Reading the interface of a minibinder for a plant Gnk2-homologous domain

The starting design is a helical minibinder of 79 residues, set against the Gnk2-homologous domain of putative cysteine-rich repeat secretory protein 16 from Arabidopsis thaliana. All structures and binding outcomes here are computed, not measured.

Target sequence: DKDNDFCMSNKKKMNVDSFGEKWMTFLDNLVGIALKDHLYAAGDTRFGTKKLYGMVQCRLDIYNNSCRECVGHIAVKFQDCWHGKQGARVLGSGCNFRYELYPF

Starting binder sequence: SEYYKLIMLLAKFNMIAGEKSSEEFAKLGDAIDKKSIKEIIKVAEKIVKKLIKKHKSDKKKAKLLKKLEKAVADLKAAN

Structure prediction before any mutation:
Amino acid sequence: DKDNDFCMSNKKKMNVDSFGEKWMTFLDNLVGIALKDHLYAAGDTRFGTKKLYGMVQCRLDIYNNSCRECVGHIAVKFQDCWHGKQGARVLGSGCNFRYELYPF
Amino acid sequence: SEYYKLIMLLAKFNMIAGEKSSEEFAKLGDAIDKKSIKEIIKVAEKIVKKLIKKHKSDKKKAKLLKKLEKAVADLKAAN
């Protein structure tokens, strides 16, 4: 798909089998950290011989449960635009997340 | 929350299985937009049942699908 305001992606592709499990686990961990630290978290994790860089951010004016719900919602939306791409940023009404195979 | 656990597991499985966006996933998105927990549960049950049938011979995916089945049941019990 072409990029739009809610899903902007890196066109380079990768092996999808290991990525999905790694990213979703990493994203969930980032959410846990964000809920304890001003609704923002960024970091990296190993991904084969490379690193997977990620961030998550929720609006400062929403409750913890609303942050999780927003991230879950955009994770569903993300399924429509991601098919093995090496990076993406996904925007929701109260949150966003991003991943890349390079530091950002 | 039971909702978050279910949705994240569904997204995770979809990425692992290489599933393309489906009519059922679109209905799930609609149910989420409407904030209808009853419809979210109904659509999620349908998705999980279809996935179990499709992947019944794959032991690794079957383990994750059991977790999905439990997550649906947990959400249903909470609501």
């Amino acid at each position: 798909d072409k990029d739009n305001d809610f899903c902007m992606s890196n066109k380079k592709k990768m092996n999808v089998d290991s990525f999905g499990e790694k990213w979703m686990t990493f994203l969930d961990n980032l959410v846990g950290i964000a809920l304890k630290d001003h609704l923002y978290a960024a970091g990296d994790t190993r991904f084969g011989t490379k690193k997977l860089y990620g961030m998550v951010q929720c609006r400062l004016d929403i409750y913890n449960n609303s942050c999780r719900e927003c991230v879950g919602h955009i994770a569903v939306k993300f399924q429509d635009c991601w098919h093995g791409k090496q990076g993406a940023r996904v925007l929701g009404s109260g949150c966003n997340f991003r991943y890349e195979l390079y530091p950002f | 929350s039971e909702y978050y656990k279910l949705i994240m597991l569904l997204a995770k499985f979809n990425m692992i299985a290489g599933e393309k966006s489906s009519e059922e996933f679109a209905k799930l998105g609609d149910a989420i937009d409407k904030k209808s927990i009853k419809e979210i549960i109904k659509v999620a049950e349908k998705i999980v049942k279809k996935l179990i049938k499709k992947h019944k011979s794959d032991k690794k995916k079957a383990k994750l699908l059991k977790k999905l089945e439990k997550a649906v049941a947990d959400l249903k019990a909470a609501n």

The binder's first helix lies across a helical face of the target. Binder Y4 hydrogen-bonds to target D28, binder M8 and A11 rest on target M24, and binder M15 reaches a cluster of aromatic side chains. From the second helix, binder F25 meets target Q79, while binder I32 and D33 meet target H73. Each candidate is made from the running best, initially this design.

Binder M15 nestles among target F19, G20, W23, M24, F78 and W82. Would changing M to S at position 15 improve our binder?

Prediction: No, a large setback. The candidate has no reliable binding pose. Serine is probably too small and polar to fill this greasy pocket.

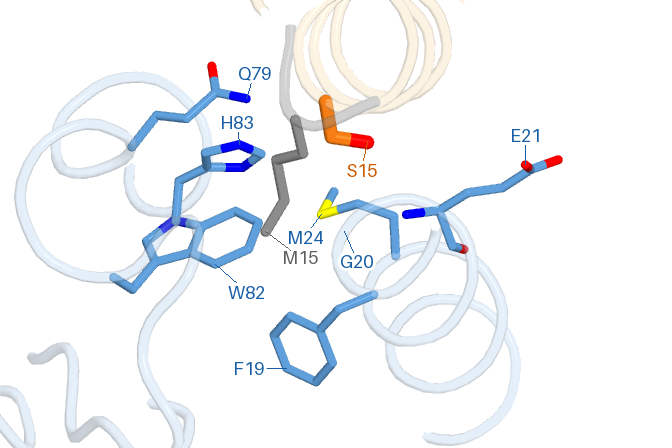
M to S at position 15 near target F19, M24 and W82, with the old side chain gray, the new one orange and target residues blue. Dashes in these pictures mark polar contacts in a single prediction; some don't hold up in repeat predictions, and the text doesn't count them.

The next candidate changes S to P at position 1, I to A at 7, G to V at 29 and I to L at 32. Binder I7 touches target G72 and binder I32 touches target H73, while the other two have no lasting contact. Is this combination harmful or helpful?

Prediction: Helpful, and all four mutations enter the running best. Binder A7 keeps target G72, binder V29 gains target K77, and binder L32 spans target H73 and V76. The proline makes no steady contact. Better packing may explain the gain, but this candidate cannot apportion the credit.

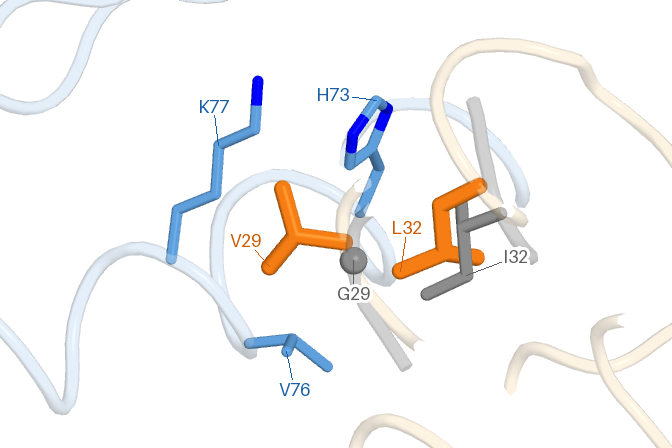
I to L at position 32 and G to V at 29, with target H73, V76 and K77.

Binder K5, in the first helix, has no regular partner on the target. Should we expect K to D at position 5 to boost binding?

Prediction: Yes, a boost is likely, and the mutation is carried forward. The aspartate forms a salt bridge with target R68. Replacing a positive charge with a negative one beside that arginine plausibly accounts for the gain.

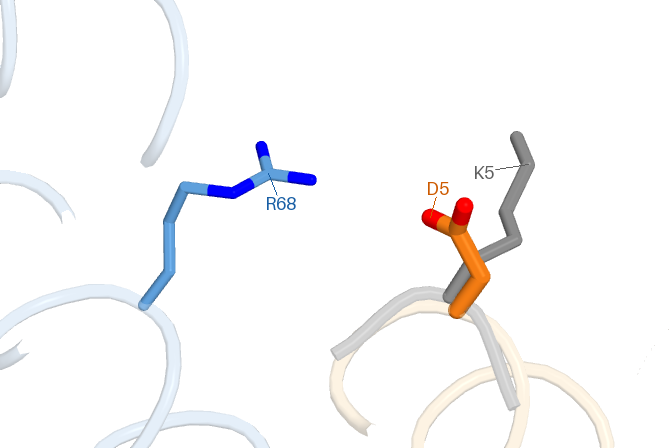
K to D at position 5, with target R68.

Consider A to L at position 11, M to I at 15, F to Y at 25 and L to I at 32. In order, the old residues touch target M24 and A75, the aromatic pocket, target V76 and Q79, and target H73 and V76. Does this candidate bind better or worse than the running best?

Prediction: Worse; modelled binding drops. Binder L11 reaches more surface and binder Y25 adds hydrogen bonds, but binder I15 loses the aromatic residues and binder I32 loses target V76. The salt bridge from binder D5 also goes. These losses may outweigh the additions.

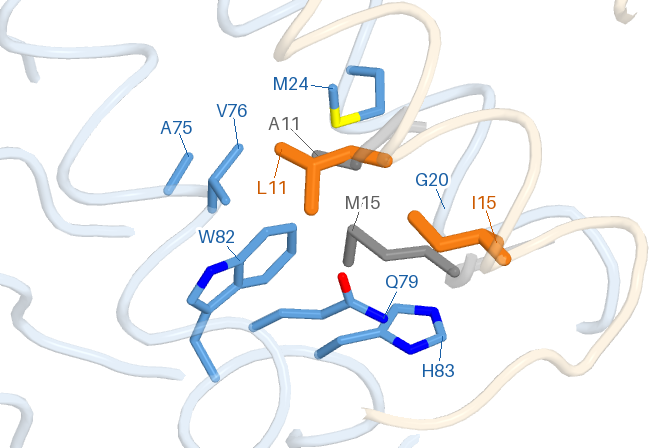
M to I at position 15 and A to L at 11, with target M24, A75, W82 and H83.

Now take E to D at position 2, Y to F at 4, K to Q at 12 and L to K at 32. Binder E2 and K12 form salt bridges with target R68 and E21 respectively, the tyrosine bonds to target D28, and the leucine covers target H73 and V76. What is the effect on affinity?

Prediction: Computed affinity decreases sharply. No dependable pose emerges, so contacts cannot tell us which mutation is responsible.

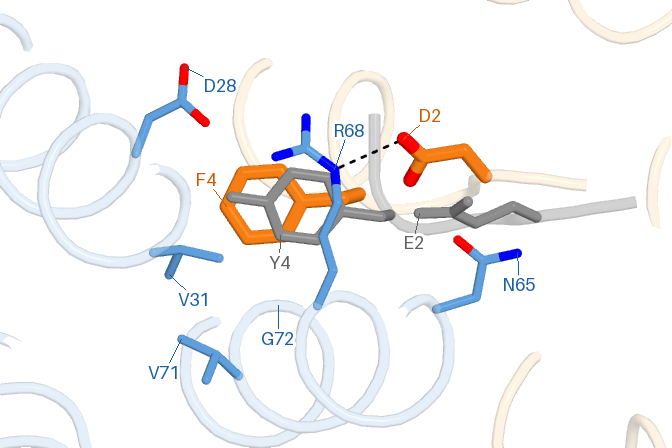
Y to F at position 4 and E to D at 2, with target D28, V31 and R68.

Binder A7 sits against target G72. In what direction, if any, would A to I at position 7 move binding?

Prediction: Steeply downward. Isoleucine touches target V76 as well as G72, but binder E2 loses its salt bridge to target R68. A helical glycine allows a close approach, and the bulkier side chain probably disturbs that fit. This lone reversal suggests that alanine contributes to the earlier combined gain.

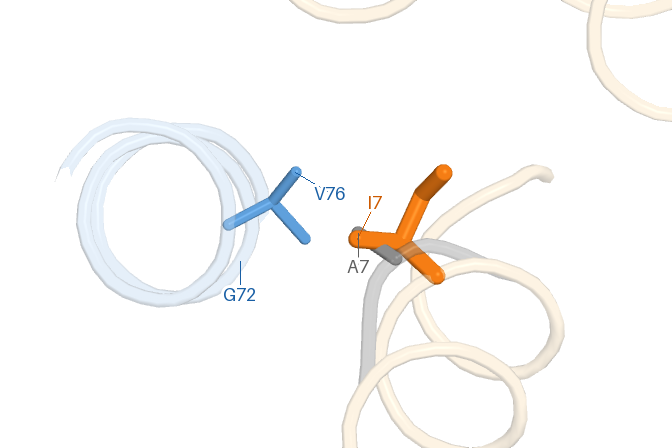
A to I at position 7, with target G72 and V76.

Another candidate changes Y to W at position 4, N to H at 14, M to V at 15 and L to W at 28. The tyrosine bonds to target D28 and the methionine fills the aromatic pocket, while binder N14 and L28 only graze target Q79 and V76 respectively. Would adopting it improve our binder?

Prediction: No, a major setback. The binder cannot be placed with confidence. Altering two well-seated side chains is a plausible cause, though neither is isolated here.

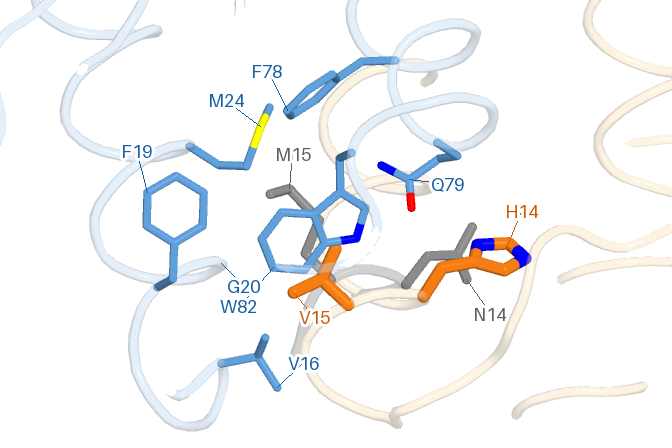
M to V at position 15 and N to H at 14, overlaid on the earlier pose near target F19, Q79 and W82.

Binder Y3, in the opening loop, leans on target E69 and hydrogen-bonds to its backbone. Is Y to M at position 3 harmful or helpful to the complex?

Prediction: Harmful. Methionine finds no steady partner, and binder E2 and D5 both lose their salt bridges to target R68. The tyrosine may hold this end of the binder where those charges can pair.

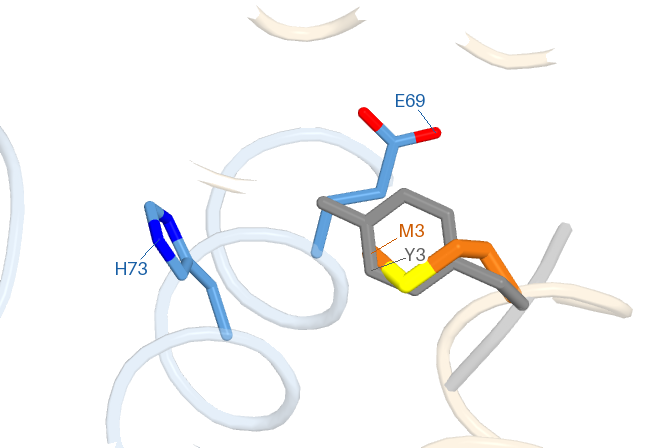
Y to M at position 3, with target E69 and H73.

In the same loop, binder E2 lies against target R68 and forms a salt bridge with it. Should we expect E to D at position 2 to boost binding?

Prediction: Yes, expect a boost, and this becomes the running best. Aspartate keeps the bridge and now touches target E69, while binder N14 settles against target Q79. The shorter side chain may fit better, but the contacts do not clearly explain the gain: target E69 carries a like charge, and binder Y3 loses its bond to that residue's backbone.

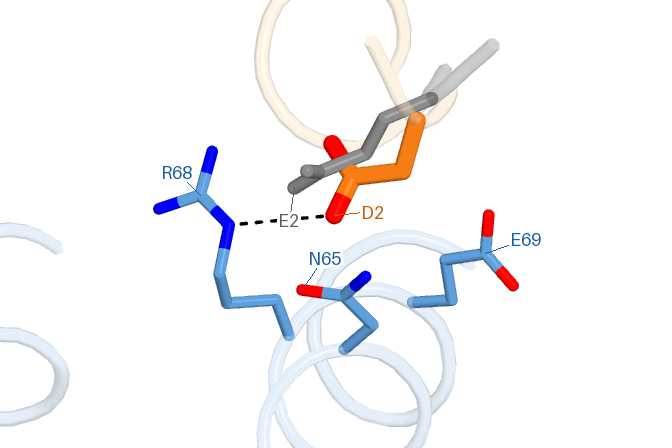
E to D at position 2, with target N65, R68 and E69.

Suppose we change D to Y at position 2, Y to T at 4, A to E at 7 and L to N at 32. The old residues' target partners include R68, D28, G72 and V76, in that order. Does this candidate bind better or worse?

Prediction: Far worse, with no trustworthy pose. Removing a salt bridge, shrinking the tyrosine, crowding the glycine and making a greasy contact polar could each contribute.

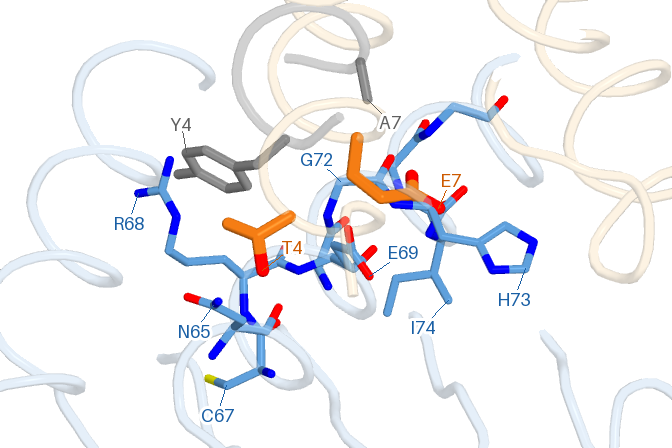
Y to T at position 4 and A to E at 7, overlaid on the earlier pose near target R68, V71 and G72.

Besides bonding to target D28, binder Y4 rests among target V31, R68 and V71. What effect does Y to K at position 4 have on affinity?

Prediction: Modelled affinity decreases greatly. Lysine could in principle pair with target D28, yet it lies against target N65 and E69, and binder D2 loses its salt bridge. A flexible, charged chain seems a poor substitute for the ring.

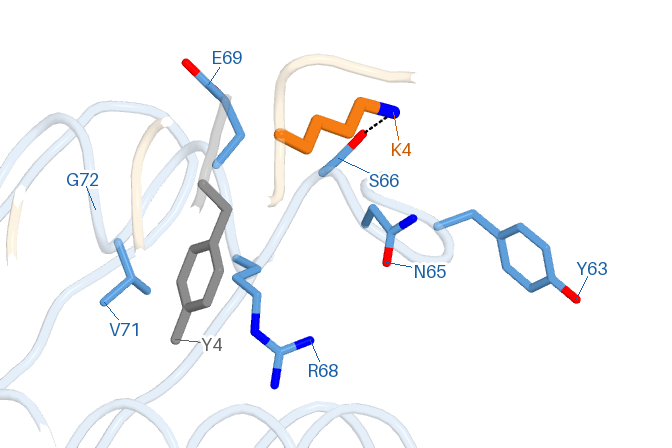
Y to K at position 4, with target N65, R68 and E69.

Next come Y to F at position 4, M to P at 15, L to I at 32 and K to P at 56. The tyrosine bonds to target D28, the methionine touches target F19, G20, W82 and H83, and the leucine covers target H73 and V76. Binder K56, in a loop, has no steady contact. Which way, if any, would binding move?

Prediction: Downward, by a wide margin. The pose shifts. Binder F4 packs around target V31, L35 and V71 without the hydrogen bond, binder P15 still meets aromatic residues, binder I32 keeps the leucine's partners, and binder P56 stays unengaged. The missing hydroxyl and a proline within a helix are both suspects.

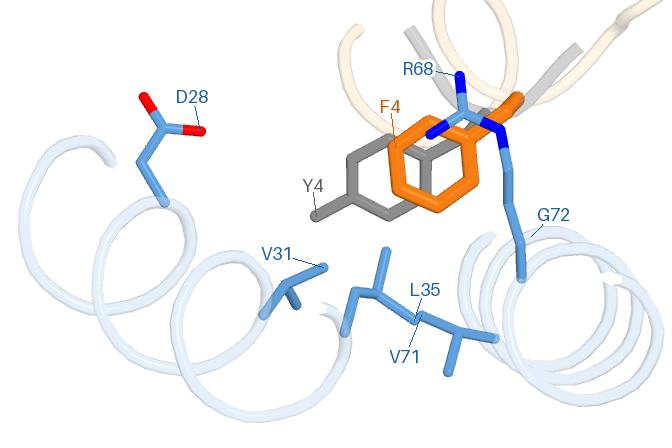
Y to F at position 4, with target D28, V31, L35 and V71.

Changing only Y to F at position 4 keeps the ring that meets target V31 and V71 and removes the hydroxyl that bonds to target D28. Would this improve on the running best?

Prediction: No, a severe setback. No convincing pose remains. Since only the hydroxyl differs, its hydrogen bond appears central to seating the binder.

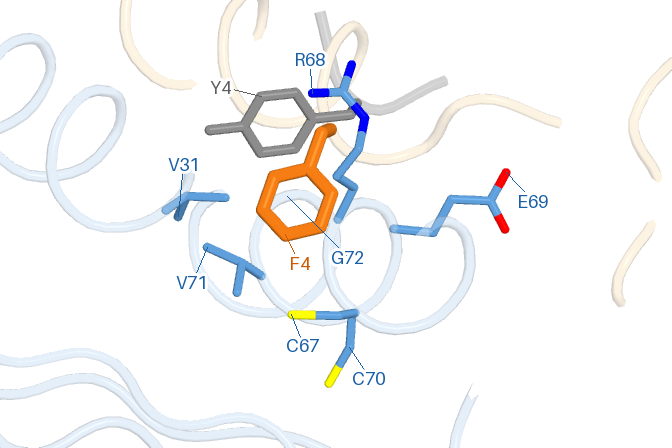
Y to F at position 4, overlaid on the earlier pose near target V31, R68 and V71.

Changing Y to W at position 4 puts a larger ring system in place of the same partner of target D28. Is that harmful or helpful?

Prediction: Very harmful. The binder's placement becomes uncertain. Tryptophan can donate a hydrogen bond, but its bulk and the location of its donor probably do not match this site.

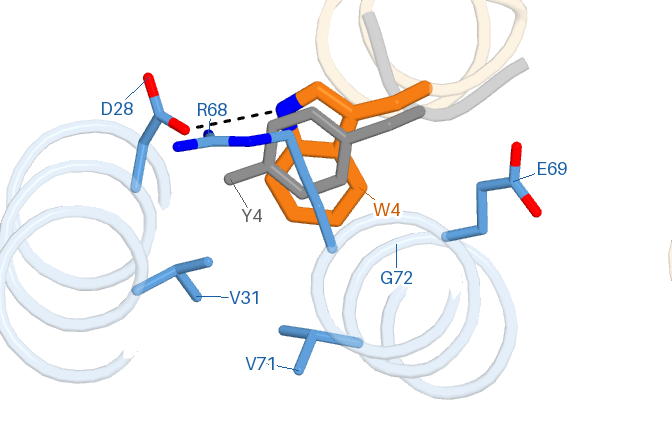
Y to W at position 4, with target D28, V31 and V71.

Binder L32, in the second helix, covers target H73 and V76. With L to D at position 32, should we expect a boost?

Prediction: No, expect a decline. Aspartate leaves both partners and merely brushes target S93, while binder F25 loses target Q79. This patch likely prefers a nonpolar side chain to a charge that is costly to bury.

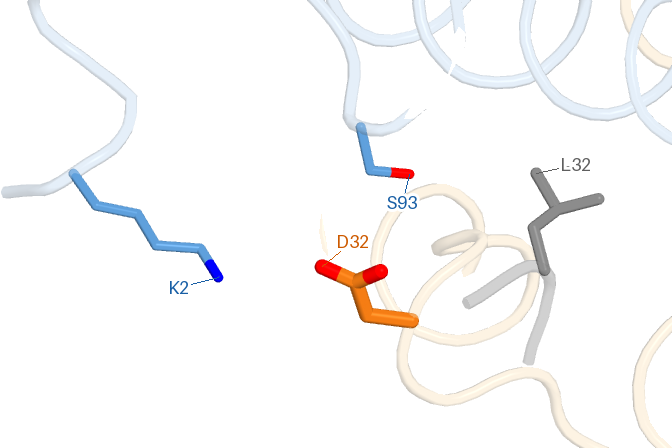
L to D at position 32, with the old binder overlaid on the new pose near target K2 and S93.

Binder M8 lies against target M24, L27 and D28. With M to L at position 8, does the candidate bind better or worse?

Prediction: Much worse, and no pose can be relied on. Both residues are hydrophobic, so shape is the likely issue: branched leucine may not fit where slender, flexible methionine does.

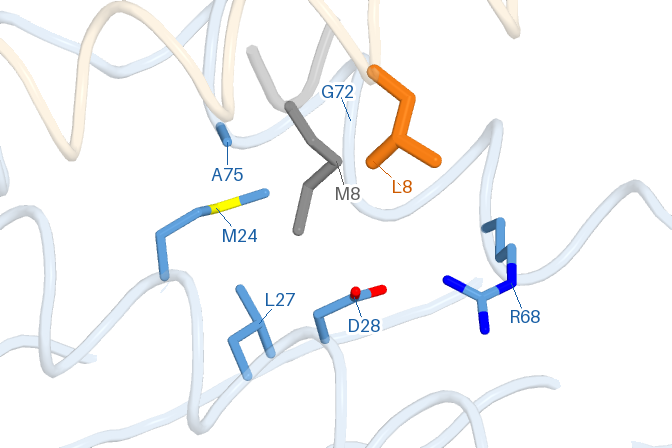
M to L at position 8, with target M24, L27 and D28.

The overall best design carries S to P at position 1, E to D at 2, K to D at 5, I to A at 7, G to V at 29 and I to L at 32. It is predicted to bind far better than the starting design, with a confidently modelled interface.

Final binder sequence: PDYYDLAMLLAKFNMIAGEKSSEEFAKLVDALDKKSIKEIIKVAEKIVKKLIKKHKSDKKKAKLLKKLEKAVADLKAAN

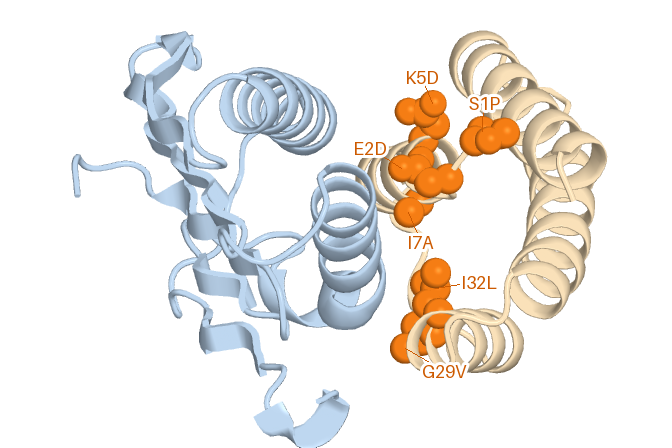
The final complex, with the target pale blue, the binder pale orange and side chains that differ from the start as orange spheres.

The predictions favor an interface carried by the binder's first helix. They call for tyrosine at position 4 to bond with target D28, methionine at 8 against target M24 and L27, methionine at 15 beside target F19 and W82, and a small alanine at 7 facing target G72. Aspartates at binder positions 2 and 5 pair with target R68, apparently supported by tyrosine at 3. On the second helix, leucine at 32 suits target H73 and V76, while valine at 29 adds a contact whose separate value is untested.

In the binder, the predictions argue against bulk at position 7, lysine at 5, methionine at 3, serine at 15 and aspartate at 32. They also warn against seemingly conservative swaps, such as phenylalanine or tryptophan at position 4 and leucine at 8, where this target appears to need a particular hydrogen bond or shape.